# Side-chain changes in a minibinder against a YlxR domain-containing protein

The target is a YlxR domain-containing protein from the Terrabacteria group.

Target sequence: MGIRTCVACRQEAGKGTLVRVVRDPSGRAAIDPGGHARGRGAYLHRDPSCIEIARKKKALERALKAVVSPEVWVQLGV

Starting binder sequence: SMSAAERMAEIIIDAMIDSALEKRGLPPDEELKERLRRYAASIRFFFRRVGLAGLRRNPEELRRRMREFRRAVDEALQ

Modelled complex:
């Protein structure tokens, strides 16, 4: 069991309570539901407050140096 | 007095509008964005009906409504 930090609220949480997002080989952000994709991950709570903060502040773009399409925000909301 | 599902809907709606404007090199015009938000009634209704917990159970319906909204925004911006 690992501890990670949410990029939006900056609080620590168990990895199982956060969504992992990675940069894929094309430079795009992708959700990693199994937690096994290679490379650096960014972690985020699924709740609306954290998702809105991450979107507005471009937290995933900065953490991953990746392009974040609107489909990622849809997937995080579900 | 907005529910969590309604907040999530607005976050997603705004993410899709912002992406569509950015792709076209259009500035973030709040009056234009408000006009485009009017196409999102189907998404708002769906989120209210199923709630956050229900979104994971209804992925095909979510995708259909998102496509409809995307097309309406694209047409409005032609």
């Amino acid at each position: 069991m690992g501890i990670r930090t949410c990029v939006a609220c900056r609080q620590e949480a168990g990895k199982g309570t956060l969504v992992r997002v990675v940069r894929d080989p094309s430079g795009r952000a992708a959700i990693d539901p199994g937690g096994h994709a290679r490379g650096r991950g960014a972690y985020l709570h699924r709740d609306p407050s954290c998702i809105e903060i991450a979107r507005k502040k471009k937290a995933l773009e900065r953490a991953l140096k990746a392009v974040v399409s609107p489909e990622v925000w849809v997937q995080l909301g579900v | 007095s907005m529910s969590a599902a309604e907040r999530m809907a607005e976050i997603i709606i705004d993410a899709m509008i912002d992406s569509a404007l950015e792709k076209r090199g259009l500035p973030p015009d709040e009056e234009l964005k408000e006009r485009l938000r009017r196409y999102a009634a189907s998404i708002r209704f769906f989120f209210r009906r199923v709630g956050l917990a229900g979104l994971r159970r209804n992925p095909e319906e979510l995708r259909r409504r998102m496509r409809e909204f995307r097309r309406a925004v694209d047409e409005a911006l032609q």

All structures and outcomes here are computed, with each change judged from a predicted interface rather than by experiment.

## Ala15 to Ile and Arg70 to Lys

The starting binder is the first reference. Its Ala15, in helix 1, rests against target Arg55 and Trp73, while its Arg70, in helix 4, grazes target Glu71. With Ile and Lys in their places, the modelled interaction gets weaker.

The mutant cannot be placed reliably on the target. Branched Ile may crowd the space that Ala occupies, but the two changes are not separated.

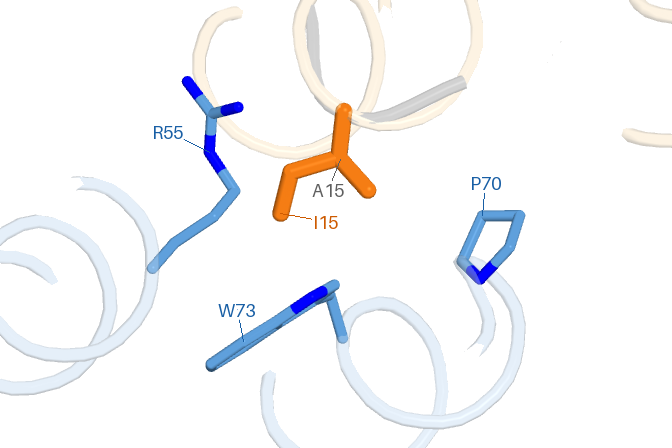
Ala15 to Ile, overlaid on the reference pose near target Arg55, Pro70 and Trp73, with the old side chain gray, the new one orange and target residues blue. Here and below, any dashes link polar atoms that lie close in one sampled model; the text goes by what most predictions agree on, which may be fewer bonds.

## Ile11 to Asn

In binder helix 1, Ile11 lies against target Pro48 and Glu52. The Asn mutant comes out behind in the prediction.

No dependable binding geometry emerges. A polar amide is probably a poor substitute for a hydrocarbon that covers a proline ring and the stem of a glutamate.

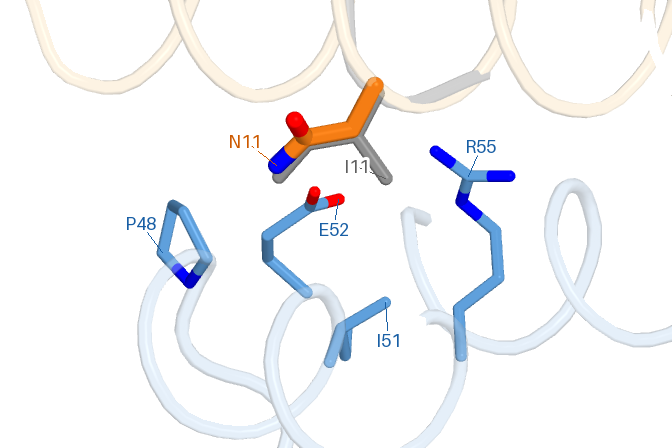
Ile11 to Asn, overlaid on the reference pose beside target Pro48, Ile51, Glu52 and Arg55.

## Ala15 to Arg

Binder Ala15, next to target Arg55 and Trp73, changes alone to Arg. The modelled interaction weakens.

The binder's placement becomes uncertain. Arg is far longer than Ala, so crowding is a likely cause, perhaps compounded by repulsion from target Arg55.

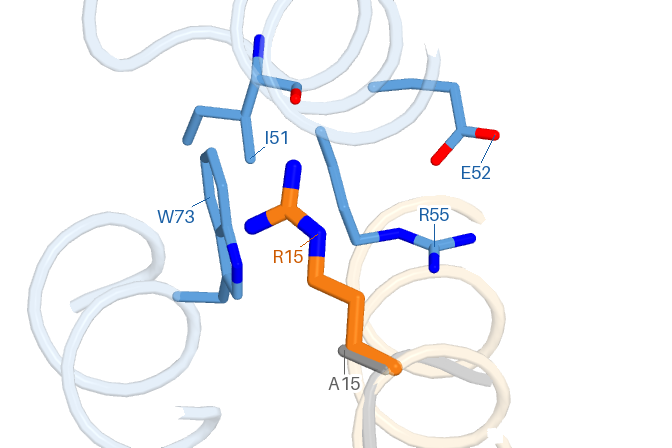
Ala15 to Arg, overlaid on the reference pose among target Ile51, Glu52, Arg55 and Trp73.

## Arg67 to Glu

Arg67, in binder helix 4, has no lasting contact with the target. Changing it to Glu makes the modelled interaction much stronger, and this mutant becomes the reference.

Glu67 also stays clear of the target, but helix 1 gains contacts: binder Ile12 meets target Trp73, binder Met16 meets target Pro70, and binder Glu22 forms a salt bridge with target Lys58. The effect appears indirect. An acid may ease repulsion within the arginine-rich helix 4, or between the binder and a target rich in basic residues.

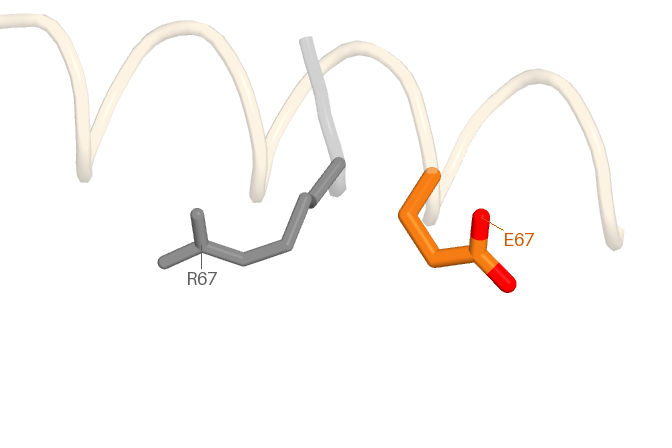
Arg67 to Glu, with no target residue near enough to draw.

## Arg7 to Ser

Arg7, in binder helix 1, leans on target Pro48 and hydrogen-bonds to target Ser49. Shortening it to Ser leaves the mutant behind in the prediction.

Ser7 keeps neither contact, presumably for lack of reach. Binder Arg56 gains a hydrogen bond to the backbone of target Val78, which apparently does not compensate.

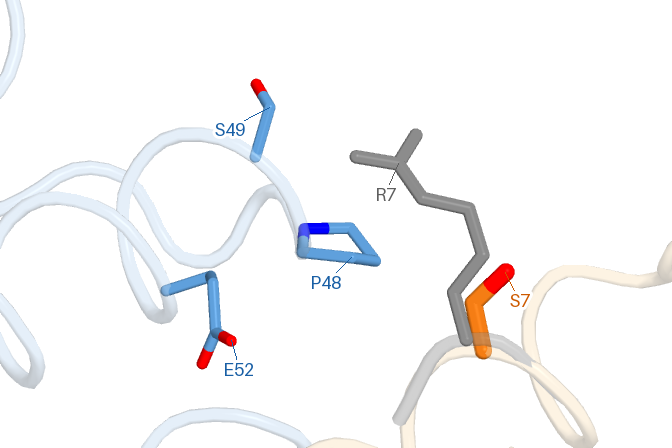
Arg7 to Ser, near target Pro48, Ser49 and Glu52.

## Ser19 to Glu

Ser19, further along binder helix 1, touches target Pro70. With Glu here, the design comes out far ahead in the prediction and becomes the reference, carrying Glu67 with it.

Glu19 still touches that proline. Binder Met66 now reaches it too, and binder Arg56 hydrogen-bonds to the backbone of target Val78. Glu favors helices more than Ser does and offers a longer stem to the proline ring; either may help seat the binder. No salt bridge from Glu19 appears.

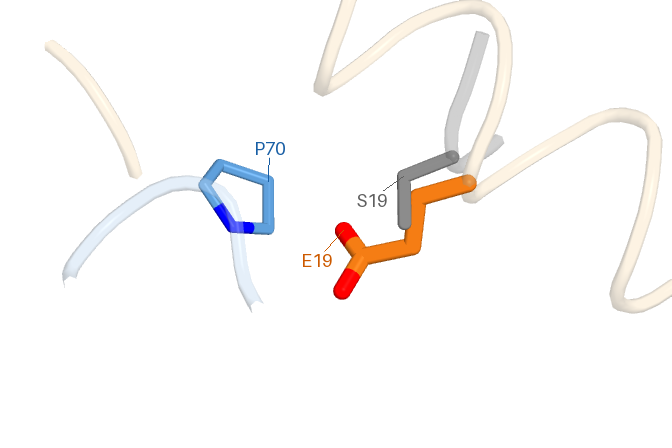
Ser19 to Glu, beside target Pro70.

## Ile43 to Val and Leu62 to Phe

Binder Ile43, in helix 2, makes no regular target contact, and binder Leu62, in helix 4, only brushes target Val74. Changing them to Val and Phe greatly weakens the modelled interaction.

The prediction settles on no reliable arrangement. Shrinking one hydrophobic residue while enlarging another could disturb the binder's own core, though neither change can be singled out.

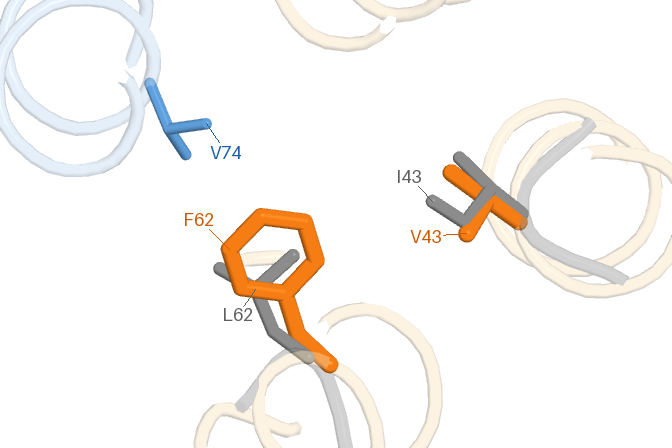
Leu62 to Phe and Ile43 to Val, overlaid on the reference pose with target Val74.

## Leu52 to His

In binder helix 3, Leu52 lightly touches target Gly77 and Val78. The prediction puts the His mutant behind the reference.

His52 hydrogen-bonds to the backbone of target Gly77, while binder Glu19 comes close to the like-charged target Glu71. That repulsion, or the loss of a nonpolar side chain, may outweigh the new bond.

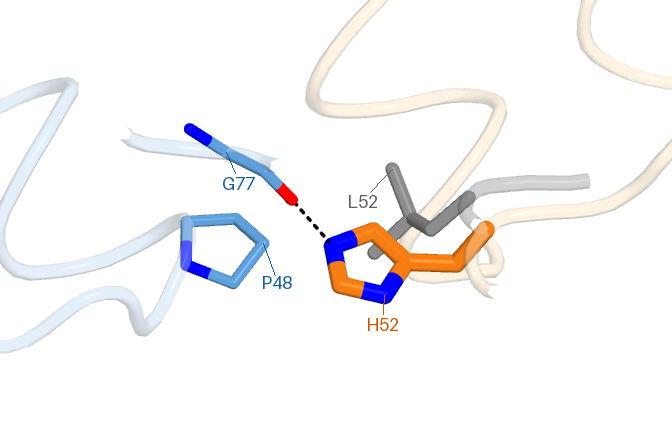
Leu52 to His, near target Pro48 and Gly77.

## Leu55 to Asp

Binder Leu55, also in helix 3, sits against target Val78. When it becomes Asp, the modelled interaction gets much weaker.

Asp55 still touches the valine, as binder Phe47 now does, but binder Ile12 loses target Trp73 and binder Met66 loses target Pro70. A carboxylate against a nonpolar surface probably gives up water without finding a partner to repay the cost.

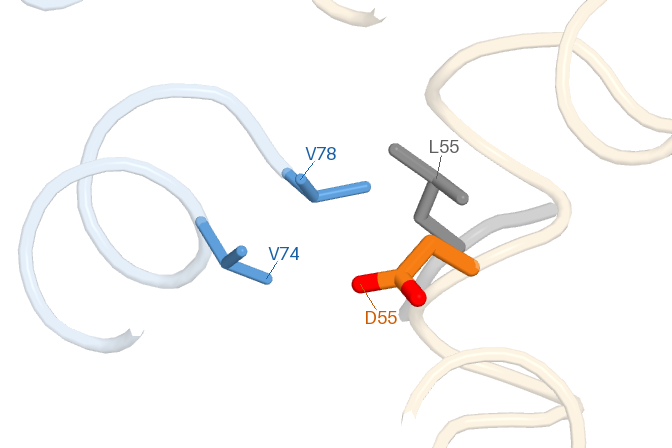
Leu55 to Asp, beside target Val74 and Val78.

## Arg49 to Lys and Leu62 to Phe

Arg49, in binder helix 2, has no persistent target partner, while binder Leu62 skims target Val74. The mutant with Lys49 and Phe62 falls far behind in the prediction.

Lys49 remains off the interface. Phe62 makes fuller contact with target Val74, but binder Met66 loses target Pro70. The ring may displace its neighbors, although this pair does not isolate it.

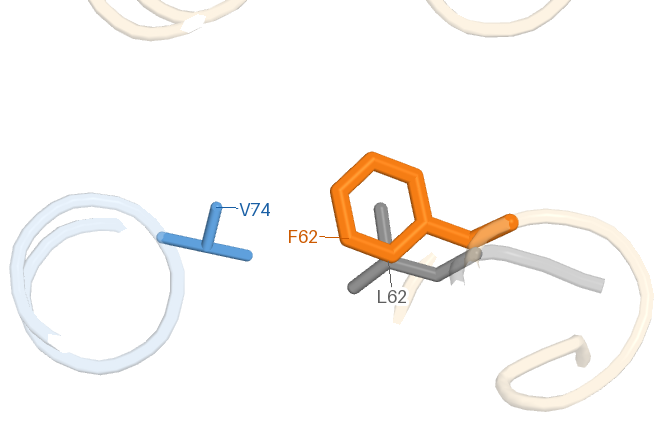
Leu62 to Phe, beside target Val74.

## Ile11 to Val

In the current reference, binder Ile11 covers target Pro48, Ile51 and Glu52. Trimming it to Val weakens the modelled interaction.

Val11 keeps target Ile51 and Glu52 and picks up Trp73, but lets go of Pro48. Binder Met8 also loses that proline, and binder Ala15 loses target Arg55. Together with the Asn result, this suggests that the site needs both the nonpolar character and the reach of Ile.

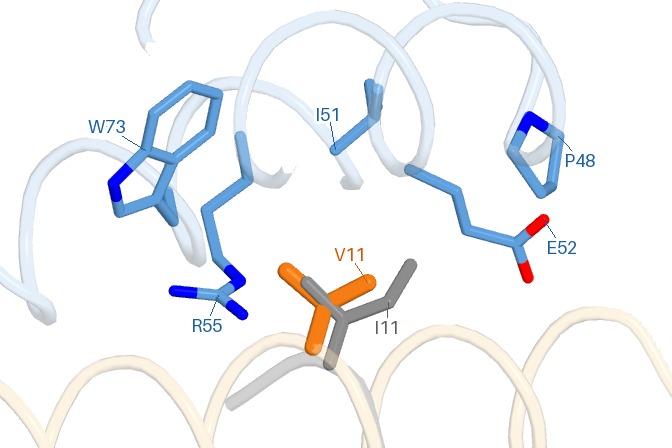
Ile11 to Val, among target Pro48, Ile51, Glu52, Arg55 and Trp73.

## Ile12 to Leu and Leu62 to Phe

Ile12, in binder helix 1, contacts target Trp73 and Val74, and binder Leu62 just reaches the same valine. With Leu12 and Phe62, the design comes out behind in the prediction.

Leu12 trades target Trp73 for Pro70. Binder Phe62, Met8 and Phe47 join it around target Val74, while binder Met66 loses target Pro70 and Val74, and Met8 loses target Gly77. The new neighbors may crowd out Met66. Every mutant containing Phe62 has fared worse, which casts suspicion on it, though it never appears alone.

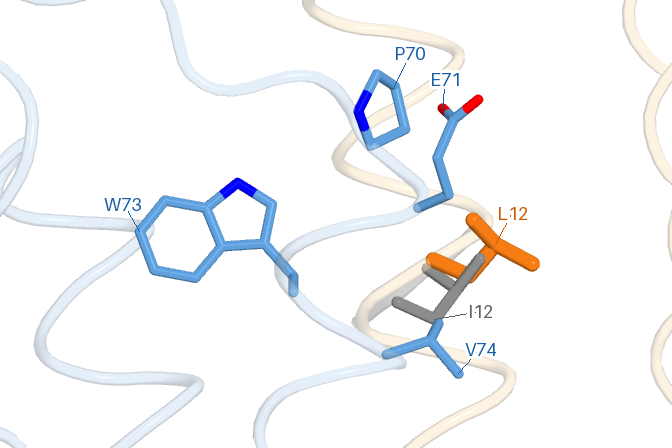
Ile12 to Leu, near target Pro70, Glu71, Trp73 and Val74.

## Asp14 to Glu and Met66 to Asn

Binder Asp14, in helix 1, has only a glancing contact with target Arg55, whereas binder Met66, in helix 4, spans target Pro70, Glu71 and Val74. Changing them to Glu and Asn makes the modelled interaction far weaker.

The complex has no trustworthy pose. Putting a short, polar residue on a largely nonpolar patch seems the likelier cause, but Glu14 may contribute.

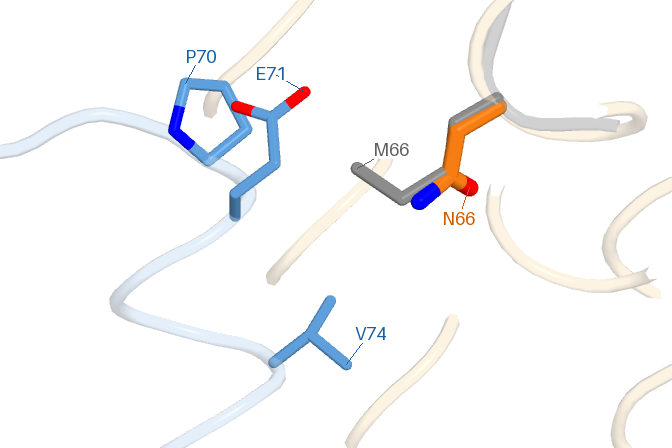
Met66 to Asn, overlaid on the reference pose by target Pro70, Glu71 and Val74.

## Ala15 to Trp

Binder Ala15 now nestles against target Arg55 and Pro70. A change to Trp puts the mutant well behind in the prediction.

The binder is no longer docked with any certainty. A large indole probably cannot fit where a methyl group lets the helix approach closely.

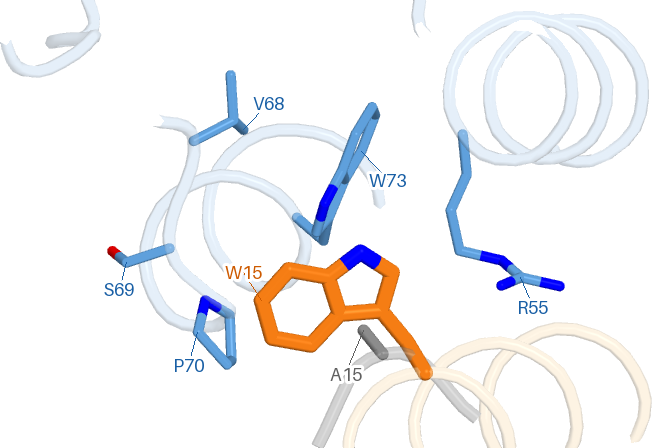
Ala15 to Trp, near target Arg55, Val68, Ser69, Pro70 and Trp73.

## Met66 to Phe

Binder Met66, lying across target Pro70, Glu71 and Val74, changes to Phe. The modelled interaction weakens sharply.

The binder moves on the target, with Phe66 against target Val74 and Val78. Binder Met8 and Ile12 gain target Asp47 and Gly77, respectively, but Ile12 loses target Trp73 and binder Ala15 loses both its partners. Binder Glu19 also nears the like-charged target Glu71. A rigid ring apparently cannot follow the surface as flexible Met does.

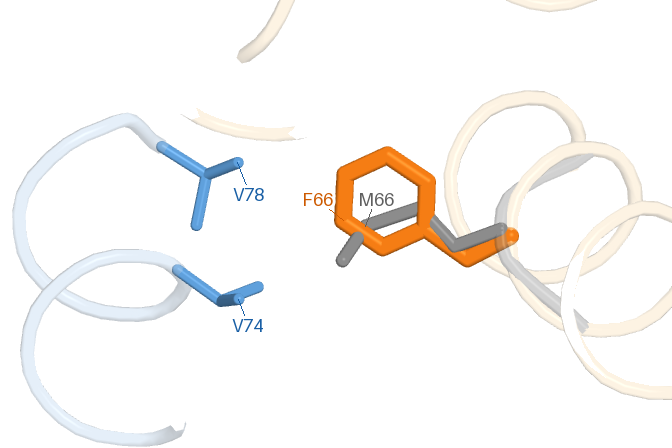
Met66 to Phe, with the old binder overlaid on the new pose near target Val74 and Val78.

## Ala15 to Glu

Glu replaces binder Ala15 beside target Arg55 and Pro70. This mutant comes out far behind in the prediction.

Although an acid could in principle pair with target Arg55, no reliable pose results. Branched, aromatic, basic and acidic replacements have all trailed Ala, pointing to size as the shared problem.

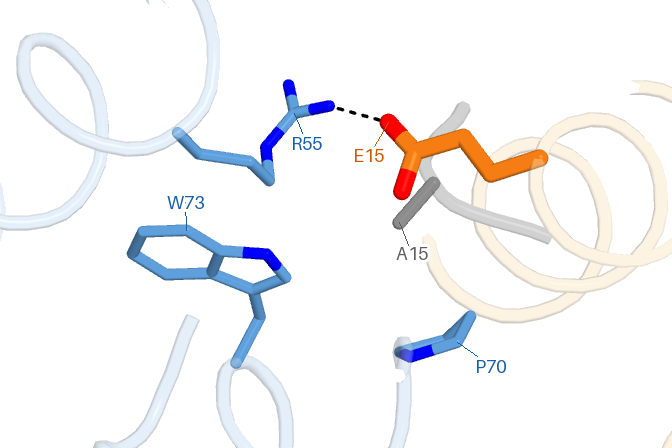
Ala15 to Glu, overlaid on the reference pose near target Arg55, Pro70 and Trp73.

## Glu19 to Leu and Glu75 to Arg

Binder Glu19 rests on target Pro70, while Glu75, in binder helix 4, holds no stable target contact. With Leu19 and Arg75, the modelled interaction is much weaker.

Where the binder sits becomes unclear. Both changes make it more positive, which may suit this basic target poorly, but their separate effects are unknown.

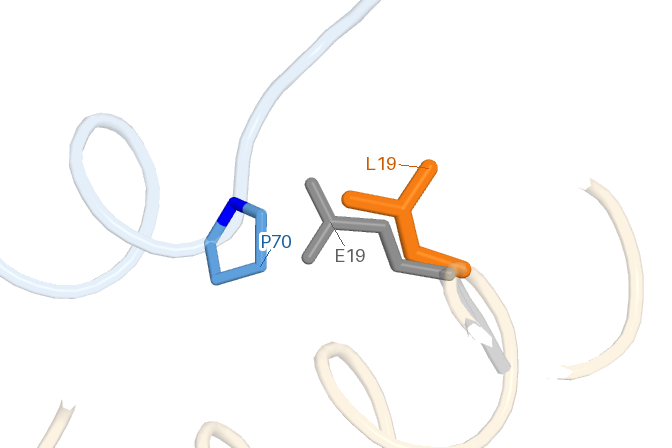
Glu19 to Leu, overlaid on the reference pose beside target Pro70.

## Phe46 to Tyr and Arg49 to Lys

Neither Phe46 nor Arg49, both in binder helix 2, touches the target consistently. Changing them to Tyr and Lys strengthens the modelled interaction, and the mutant becomes the reference.

Both new residues stay off the interface. Binder Ile12 loses target Trp73, binder Ala15 loses target Arg55, and binder Met66 loses target Pro70, so the contacts do not explain the gain. Neither change can take the credit alone.

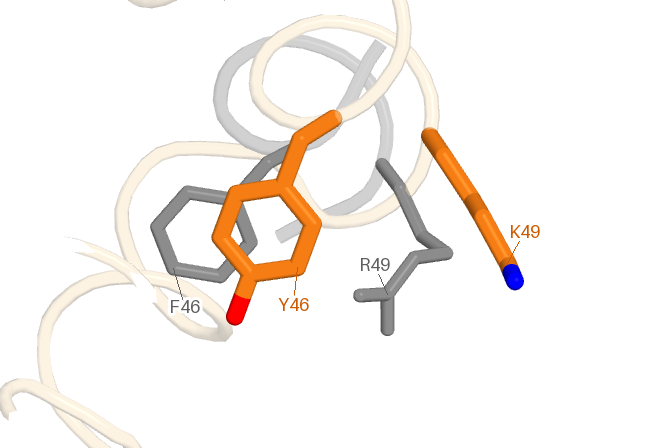
Phe46 to Tyr and Arg49 to Lys, with no target residue near enough to draw.

## The resulting binder

This last reference is the best design overall, combining Ser19 to Glu, Phe46 to Tyr, Arg49 to Lys and Arg67 to Glu. It comes out far ahead of the start in the prediction, with a confidently modelled interface.

Final binder sequence: SMSAAERMAEIIIDAMIDEALEKRGLPPDEELKERLRRYAASIRFYFRKVGLAGLRRNPEELRRRMEEFRRAVDEALQ

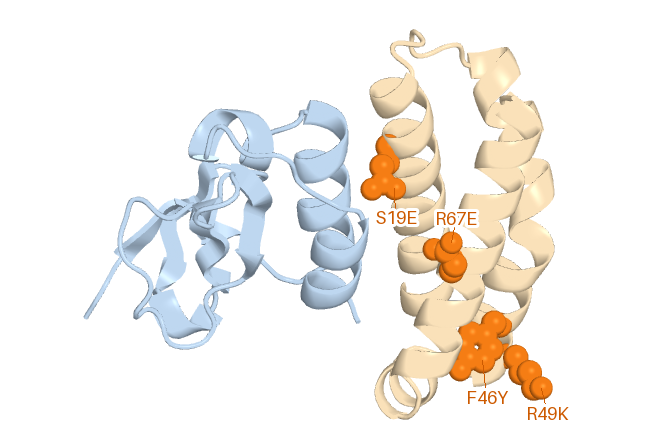
The final complex, with the target pale blue, the binder pale orange and side chains that differ from the start as orange spheres.

## What this target wants from a binder

The predictions favor a nonpolar center supplied largely by binder helix 1. Met8 covers target Pro48, Ile51 and Gly77; Ile11 meets target Ile51 and Glu52; and Ile12 meets target Val74. Binder position 15 appears to need a very small side chain, which joins Met16 and Glu19 around target Pro70. From the other helices, nonpolar Leu55 suits target Val78, and flexible Met66 suits target Glu71 and Val74.

Charged side chains complete the modelled interface. Binder Arg7 pairs with target Glu52 and hydrogen-bonds to Ser49, while binder Arg56 bonds to the backbone of target Val78. Binder Asp18, Glu22 and Arg70 form salt bridges with target Arg55, Lys58 and Glu71, respectively. Of these, only Arg7 was changed alone. The largest predicted gains come from Glu at binder positions 19 and 67, the latter without touching the target.

The predictions disfavor enlarging binder Ala15, shortening Arg7 or Ile11, putting polar groups at positions 11, 52 or 55, and placing an aromatic ring at 66 or, less certainly, 62. A new contact is no guarantee of progress, since several mutants gain one and still fall behind.